Reshaping a minibinder against an ASCH domain protein

The surface this binder covers is a patchwork of helices, strands and loops, where aromatic and aliphatic side chains lie among charged ones. It belongs to the target, an ASCH domain-containing protein from Streptosporangiales. All structures and binding effects described here come from prediction, not from measurement.

The target sequence: MIADPKHFYRSYTTQELNRLMTSRPAAHVAPRAREMNLYRRYFDLVANGTKTIEVRVQYPNLRNLAVGNHIRFVCGRDDALTRVKRVARYTSFEEMLDAEGPQRVDPTSPRDLQLTNIRHIYGPEKEALGVLAIEIELLDASAS

The starting binder, a helical design of 84 residues: SSDDEEEEIIFFVIIRLMRRAKRRIARGEASARAAAREAARRIARRGSVRPAIRVTRFLLEKLKGNPELAYLLSLLLSELKRYQ

Co-folded model of the target and the binder:
Amino acid sequence: MIADPKHFYRSYTTQELNRLMTSRPAAHVAPRAREMNLYRRYFDLVANGTKTIEVRVQYPNLRNLAVGNHIRFVCGRDDALTRVKRVARYTSFEEMLDAEGPQRVDPTSPRDLQLTNIRHIYGPEKEALGVLAIEIELLDASAS
Amino acid sequence: SSDDEEEEIIFFVIIRLMRRAKRRIARGEASARAAAREAARRIARRGSVRPAIRVTRFLLEKLKGNPELAYLLSLLLSELKRYQ
């Protein structure tokens, strides 16, 4: 079950809020990028810069994901352009969360809840494909 | 609650509306009051006035050391309260 955090935005610092209020998204610059959908909750964490690890299972189309690649996360009409900083591979979600640190995946949720939710999303057959932890750097976000 | 869920969403909406307001003010396309009124109208049309007031108060407290943003946010808060 994906929990909706009550007030995750309240963790923003004054410096981060000033940056958000003064930033201009690069609206007409769209490098070629792999697109990935995110549920609204996780998209907002990526777009505000607090989620730095995205988790996926090792589908064949992700075999060639590499440092320097771009990922454009999409939620509704909003997107967030990121650059891949690191790709790490694990045999399970549990191993991944212990190695990467659950707060980098979802700063609003404790480890055991994250594990339960991720396993509800993918199920055991998908987990058996292998787990990717994708470290991302936010380049630009256009939230309508 | 659905109000709490909307509060998370409306935070990002307010950020975008304030960026737009700053741009319009800088271009001479609107006064600060007119830009704040338009932003409040859009929030009200979405049905998000209560959560938007909570977010705007939070932003005002965090950004009170930035006079330009604090003024604009105070105008937004004033306009939002008119819808209650």

Each candidate carries one or two swaps in the binder and is compared with the incumbent, the best design so far. The starting design, which the modelling cannot place confidently on the target, is the first incumbent.

1. Does swapping glutamate 5 to arginine make the predicted association less stable? Result: No, stability is about the same. The swap reverses a charge near the start of the binder's first helix, but neither version settles on the target, so there are no reliable contacts to compare. The incumbent stays.

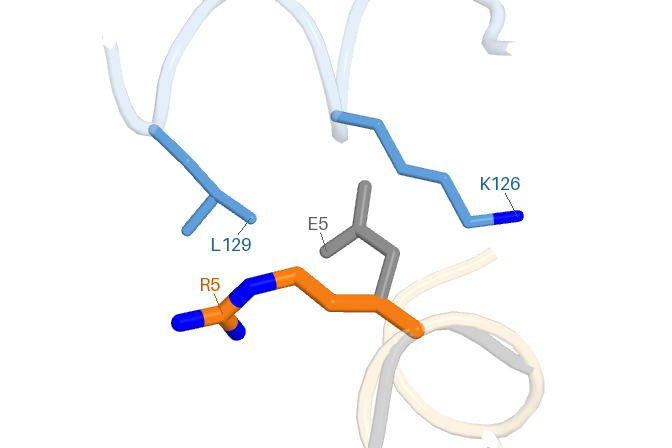
Glutamate 5 to arginine with target Lys126 and Leu129; in close-ups the old side chain is gray, the new one orange and the target's residues blue. Dashes in these pictures mark polar contacts in a single prediction; the text follows the consensus of the predictions, so the two can differ.

2. Is the binder predicted to bind better with lysine 22 to arginine? Result: No, about the same. This swap, farther along the first helix, keeps the positive charge while offering more hydrogen-bond donors. The binder's placement remains uncertain, and Lys22 stays.

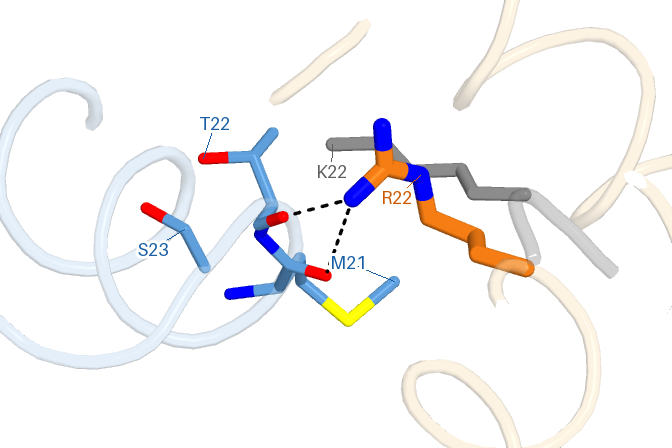
Lysine 22 to arginine, with target Met21, Thr22 and Ser23.

3. Is lysine 62 to arginine expected to increase affinity? Result: No; no change is expected. The same conservative exchange, now in the third helix, again yields no dependable pose. The starting design remains the incumbent.

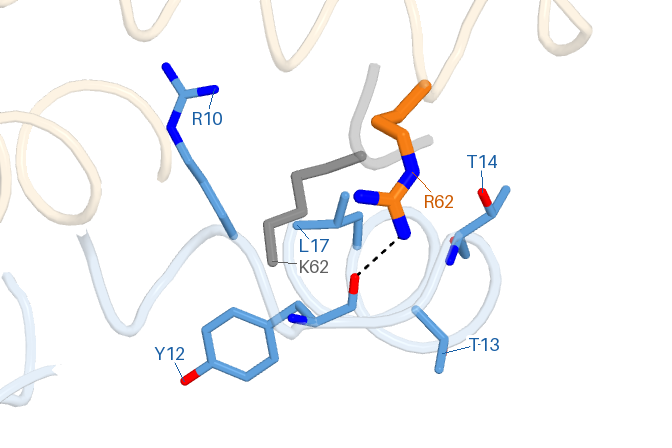
Lysine 62 to arginine, with target Arg10, Thr14 and Leu17.

4. Claim: the candidate with methionine 18 to leucine and leucine 73 to asparagine is a better predicted binder than the incumbent. Agree or disagree? Result: Agree, it is predicted to bind better. A credible pose appears, with the binder's Leu18, in the first helix, resting on target Met21. Asn73, a polar replacement in the fourth helix, makes no lasting contact with the target, so any effect it has is probably indirect. This comparison cannot separate the swaps, and both are carried forward.

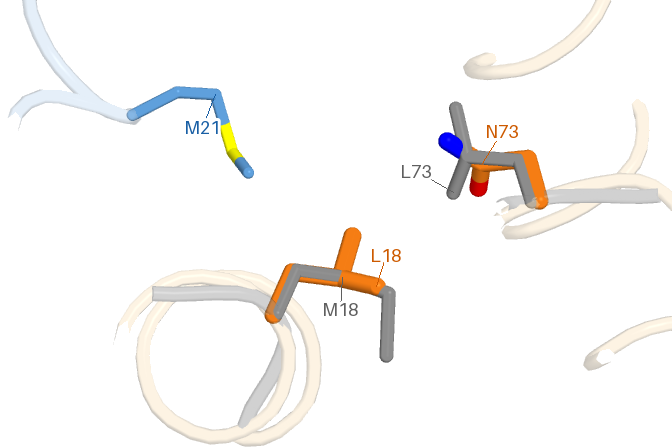
Methionine 18 to leucine and leucine 73 to asparagine, with target Met21.

5. Could phenylalanine 12 to leucine, together with lysine 62 to arginine, boost predicted binding? Result: No, it likely reduces binding sharply. In the incumbent, Phe12 of the first helix nestles among target Phe8, Leu81, Leu139 and Asp140, while Lys62 lies against target Leu17 and makes a backbone hydrogen bond to Thr14. The candidate has no reliable pose and is dropped. Leucine may fill the space less well than a broad ring, but Arg62 could share the blame, since its earlier test involved a binder with no settled pose to lose.

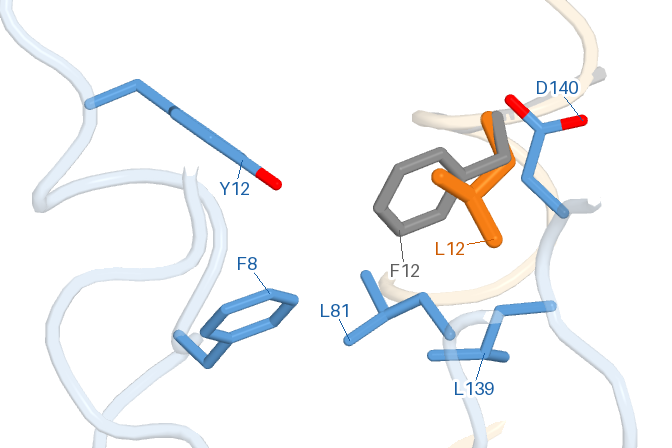
Phenylalanine 12 to leucine, with target Phe8, Tyr12, Leu81, Leu139 and Asp140.

6. Is predicted binding enhanced by isoleucine 9 to asparagine? Result: No, it is greatly diminished. Ile9, in the binder's first helix, leans on target Glu137, and with asparagine there the binder can no longer be placed with confidence. Losing nonpolar packing may matter in this setting, though that contact alone hardly explains so large a fall. The incumbent holds.

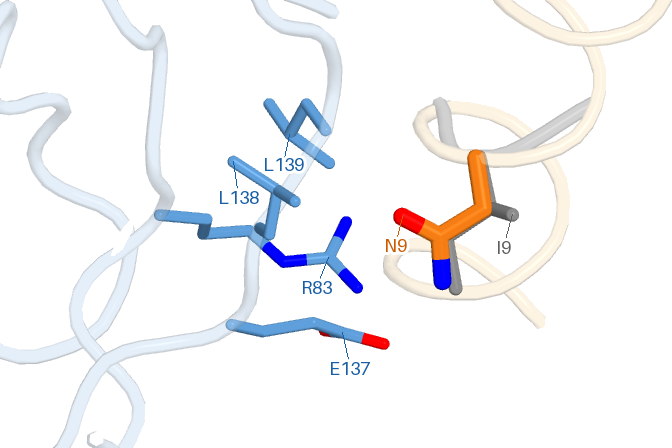
Isoleucine 9 to asparagine, with target Arg83, Glu137 and Leu139.

7. Do glutamate 7 to valine and phenylalanine 11 to methionine make the predicted association less stable? Result: Yes, it becomes less stable. Both sit in the first helix. Glu7 touches target His7, hydrogen-bonds to Tyr9 and forms a salt bridge with Arg10, whereas valine keeps only packing on Tyr9. Met11 reaches target Tyr9, Tyr12 and Leu17 as Phe11 does, but misses Leu20. The pose shifts, adding some packing by the binder's Ile9 and Phe12 but breaking the links from its Glu8 to target His70 and Arg83. Either swap could be responsible, and neither is kept.

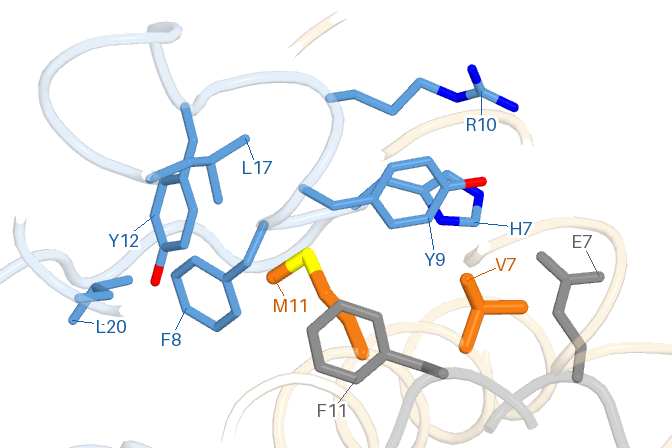
Glutamate 7 to valine and phenylalanine 11 to methionine, with target His7, Tyr9, Arg10, Tyr12, Leu17 and Leu20.

8. Is the binder predicted to bind better with phenylalanine 11 to threonine and leucine 59 to aspartate? Result: No, far worse. Phe11 covers the target's patch of Tyr9, Tyr12, Leu17 and Leu20, and Leu59 of the third helix also meets target Leu17. The candidate loses its defined pose, plausibly because a small polar group and a charge are poor partners for this oily surface. Their shares of the damage are unknown, and both are discarded.

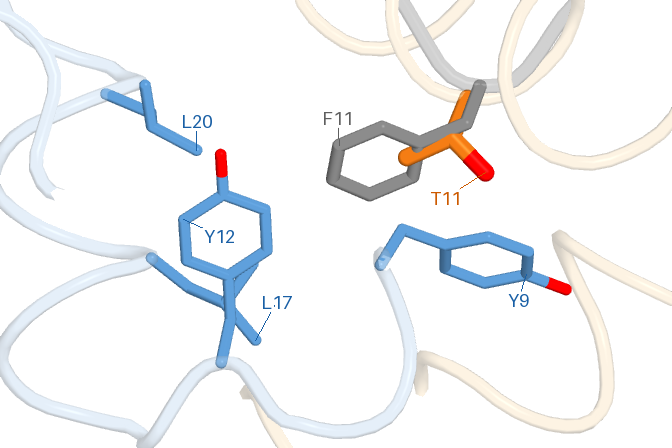
Phenylalanine 11 to threonine, with target Tyr9, Tyr12, Leu17 and Leu20.

9. Are glutamate 5 to threonine and leucine 69 to phenylalanine expected to increase affinity? Result: No; a large decrease is expected. The incumbent's Glu5 makes a backbone hydrogen bond to target Arg83, and its Leu69, in the fourth helix, sits against target Met21. No trustworthy pose survives the swaps. Threonine may weaken the helix, or the larger ring may crowd the target's methionine. The incumbent stays.

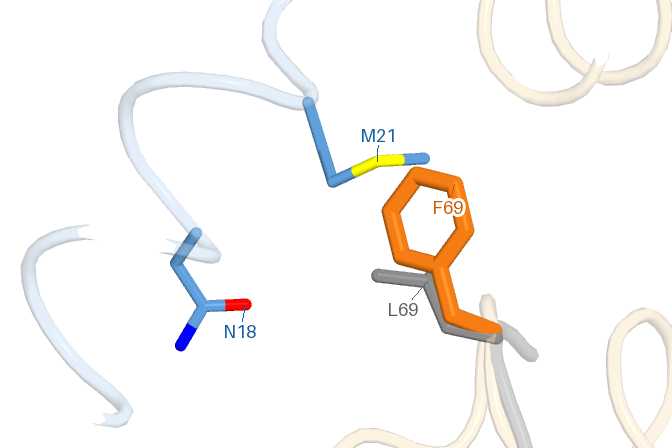
Leucine 69 to phenylalanine, with target Asn18 and Met21.

10. Claim: the candidate with phenylalanine 12 to methionine and isoleucine 15 to tryptophan is a better predicted binder. Agree or disagree? Result: Disagree; it is predicted to bind far worse. The binder gives up the ring beside target Phe8 and Leu81, and gains a much bulkier side chain where its Ile15 fits against target Leu20 and Met21. Its placement becomes uncertain. Both new residues are hydrophobic, which suggests that shape matters too along this helix. Neither is kept.

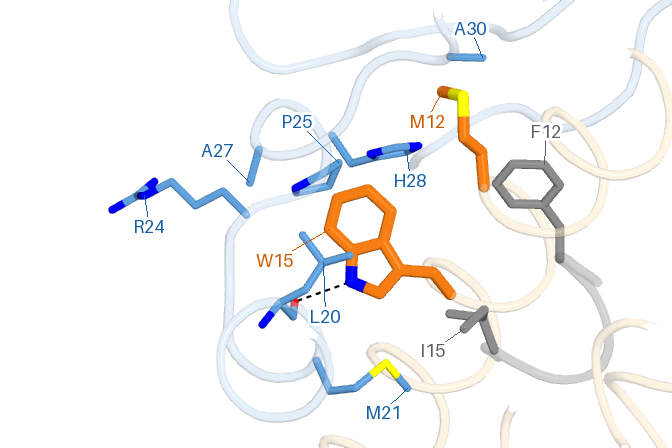
Phenylalanine 12 to methionine and isoleucine 15 to tryptophan, with target Leu20, Met21, Arg24 and Pro25.

11. Could isoleucine 9 to asparagine, paired with arginine 16 to histidine, boost predicted binding? Result: Yes, it likely does. The binder settles into a shifted pose. Where Ile9 touched target Glu137, Asn9 hydrogen-bonds to His70 and lies against Leu139. His16, also in the first helix, trades arginine's salt bridge with target Asp140 for a hydrogen bond to it, and packs on Asp79 and Leu81. The binder's Glu8 leaves target His70 and Arg83 for the backbone of Tyr9, while its Glu5 pairs with Arg83. Since Asn9 alone fared badly, its effect depends on position 16; perhaps the shorter histidine permits a pose that suits it. This pair joins the incumbent.

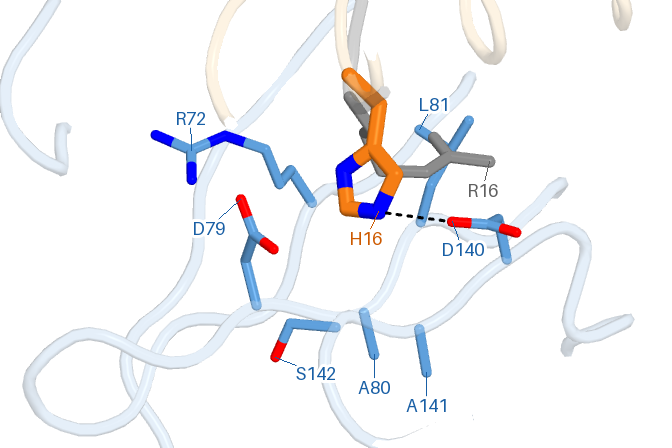
Arginine 16 to histidine, with target Arg72, Asp79, Leu81 and Asp140.

12. Is predicted binding enhanced by glutamate 5 to glutamine with glutamate 8 to lysine? Result: No, it is severely diminished. Glu5 forms the salt bridge with target Arg83, and Glu8 packs on target Phe8 and Tyr9 while hydrogen-bonding to their backbone. Glutamine lacks the charge for the former, and lysine cannot accept hydrogen bonds as glutamate does. Either loss might explain why the pose becomes unreliable. Both glutamates stay.

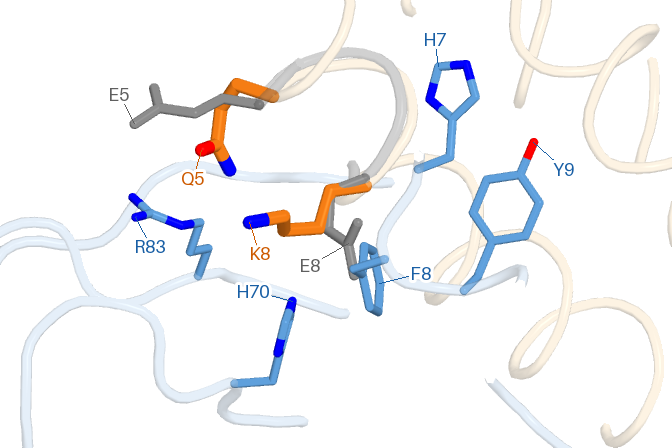
Glutamate 5 to glutamine and glutamate 8 to lysine, with target Phe8, Tyr9 and Arg83.

13. Does histidine 16 to tyrosine make the predicted association less stable? Result: Yes, much less stable. The binder's His16 sits among target Asp79, Leu81 and Asp140, hydrogen-bonding to the last. With tyrosine no convincing pose is found, possibly because the longer ring system has too little room there. The swap is dropped.

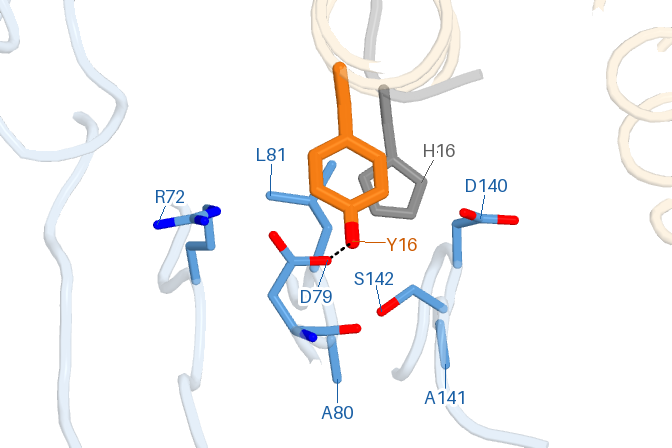
Histidine 16 to tyrosine, with target Asp79, Leu81 and Asp140.

14. Is the binder predicted to bind better with leucine 18 to methionine? Result: Yes, better. In the current pose Leu18 has no consistent target contact, whereas the restored methionine reaches target Met21, perhaps through its longer, more flexible chain. The binder's Phe58 also gains packing on target Leu17, while its Leu63 loses Met21. This hints that Asn73 was the useful swap in candidate 4, although the background has changed since. Met18 is carried forward.

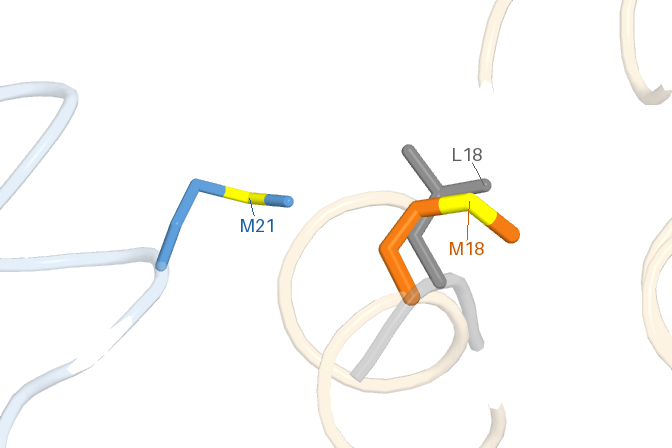
Leucine 18 to methionine, with target Met21.

15. Is histidine 16 to alanine expected to increase affinity? Result: Yes, an increase is expected. Histidine packs on target Asp79, Ala80, Leu81 and Asp140 and hydrogen-bonds to Asp140; alanine only grazes Asp79. Its neighbors, however, gain contacts: the binder's Val13 with target Asp140, Arg19 with Arg72, and Arg20 with Asp79. A hydrogen bond from binder Asp4 to target His7 is lost. A small, helix-favoring residue probably lets the helix sit more snugly, which also fits the tyrosine result. Ala16 enters the incumbent.

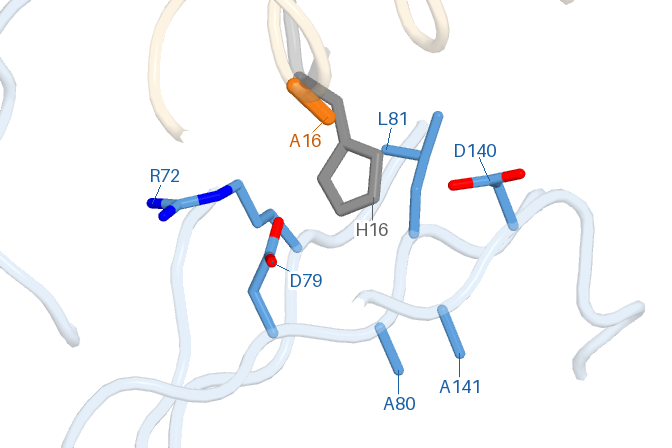
Histidine 16 to alanine, with target Arg72, Asp79, Leu81 and Asp140.

16. Claim: the glutamate 8 to alanine candidate is a better predicted binder than the incumbent. Agree or disagree? Result: Disagree; it is predicted to bind far worse. The binder's Glu8 lies against target His7 and Phe8 and hydrogen-bonds to the backbone of Phe8. Alanine has no polar tip to do that, and the pose is no longer dependable. This lone swap suggests that the glutamate anchors one end of the helix, and it may help explain candidate 12. Glu8 stays.

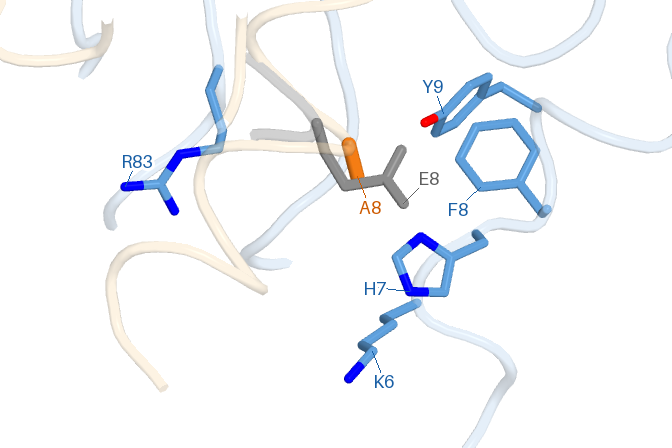
Glutamate 8 to alanine, with target His7, Phe8 and Tyr9.

17. Could glutamate 5 to leucine with alanine 16 to lysine boost predicted binding? Result: No, it likely reduces binding greatly. In the incumbent, Glu5 only brushes target Arg83 and Ala16 just reaches target Asp79, yet the candidate cannot be placed reliably. Such light contacts explain little. A long side chain at 16 may crowd the interface despite the nearby acids, but Leu5 could also contribute. Neither is kept.

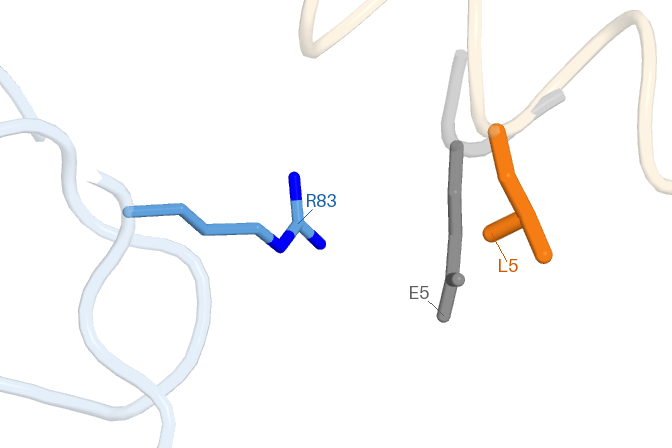
Glutamate 5 to leucine, with target Arg83.

18. Is predicted binding enhanced by phenylalanine 12 to tyrosine with glutamate 61 to aspartate? Result: No, it is strongly diminished. Phe12 now packs on target Tyr12, Ala33, His70 and Leu81. Tyrosine keeps the last three and hydrogen-bonds to the target's Tyr12. Position 61, in the third helix, has no stable contact with either residue. Elsewhere, the binder's Arg19 loses its salt bridge with target Glu35 and its Arg20 stops packing on Asp79, while its Glu7 gains a salt bridge with Arg10. The hydroxyl may nudge the helix, or aspartate may weaken the fold; these mixed changes do not account for the size of the fall. The incumbent holds.

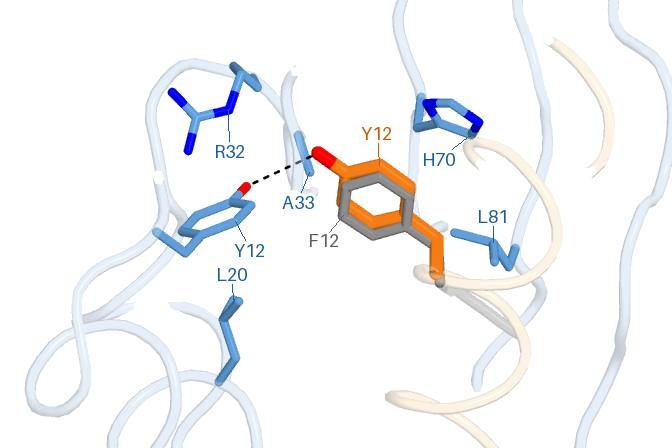
Phenylalanine 12 to tyrosine, with target Tyr12, Ala33, His70 and Leu81.

19. Does arginine 46 to tyrosine make the predicted association less stable? Result: Yes, far less stable. Arg46 reaches from the binder's second helix to lie against target Leu139 and hydrogen-bond to its backbone. A rigid tyrosine probably cannot reproduce that arrangement, and the candidate has no well-defined pose. Arg46 stays.

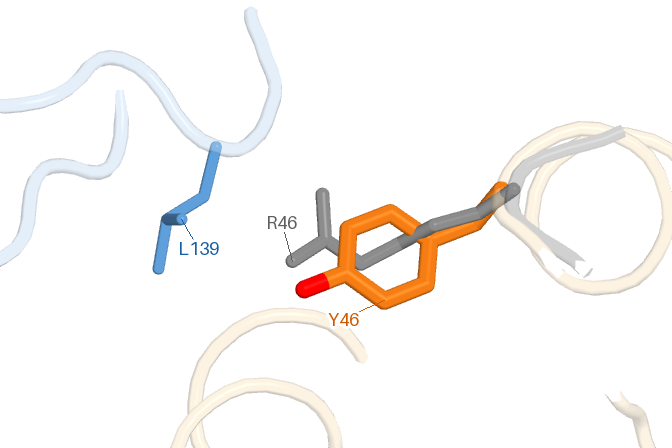
Arginine 46 to tyrosine, with target Leu139.

The best design overall is candidate 15, which has a confidently modelled interface and is predicted to bind far better than the start. Its net swaps are isoleucine 9 to asparagine, arginine 16 to alanine and leucine 73 to asparagine.

Its sequence: SSDDEEEENIFFVIIALMRRAKRRIARGEASARAAAREAARRIARRGSVRPAIRVTRFLLEKLKGNPELAYLNSLLLSELKRYQ

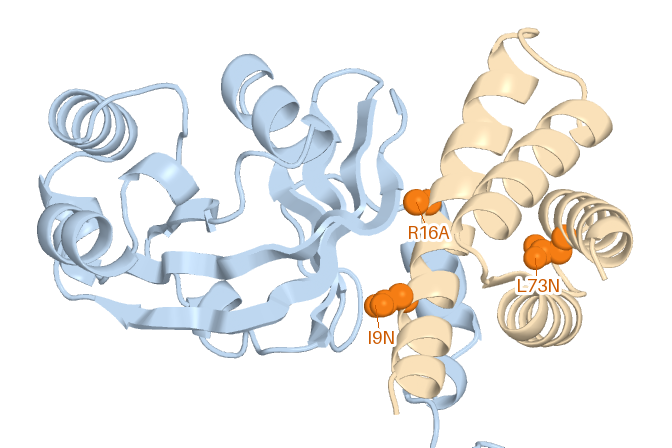
The final complex, with the target pale blue, the binder pale orange and the side chains that differ from the start as orange spheres.

What does this target want from a binder? The predictions favor a first helix with a well-fitted hydrophobic face: Phe11 on target Tyr9, Tyr12, Leu17 and Leu20; Phe12 against target Tyr12, Ala33, His70 and Leu81; and Ile15 and Met18 on target Met21. The binder's Val55, Phe58 and Leu69 extend this packing. Every candidate that replaces either first-helix phenylalanine fares worse, though always with a second swap present.

Around that face, the predictions favor polar anchors: Glu8 at the backbone of target Phe8, Arg46 at the backbone of target Leu139, and Asn9 at target His70, provided position 16 is shorter than the original arginine. The binder's Arg19, Arg20 and Arg42 form modelled salt bridges with target Glu35, Asp79 and Asp140, although no swap tests them. Alanine does best at 16, and Asn73 is retained without touching the target.

The predictions discourage bulk at position 16, loss of Glu8 or Arg46, and, more tentatively, polar or oversized replacements on the hydrophobic face.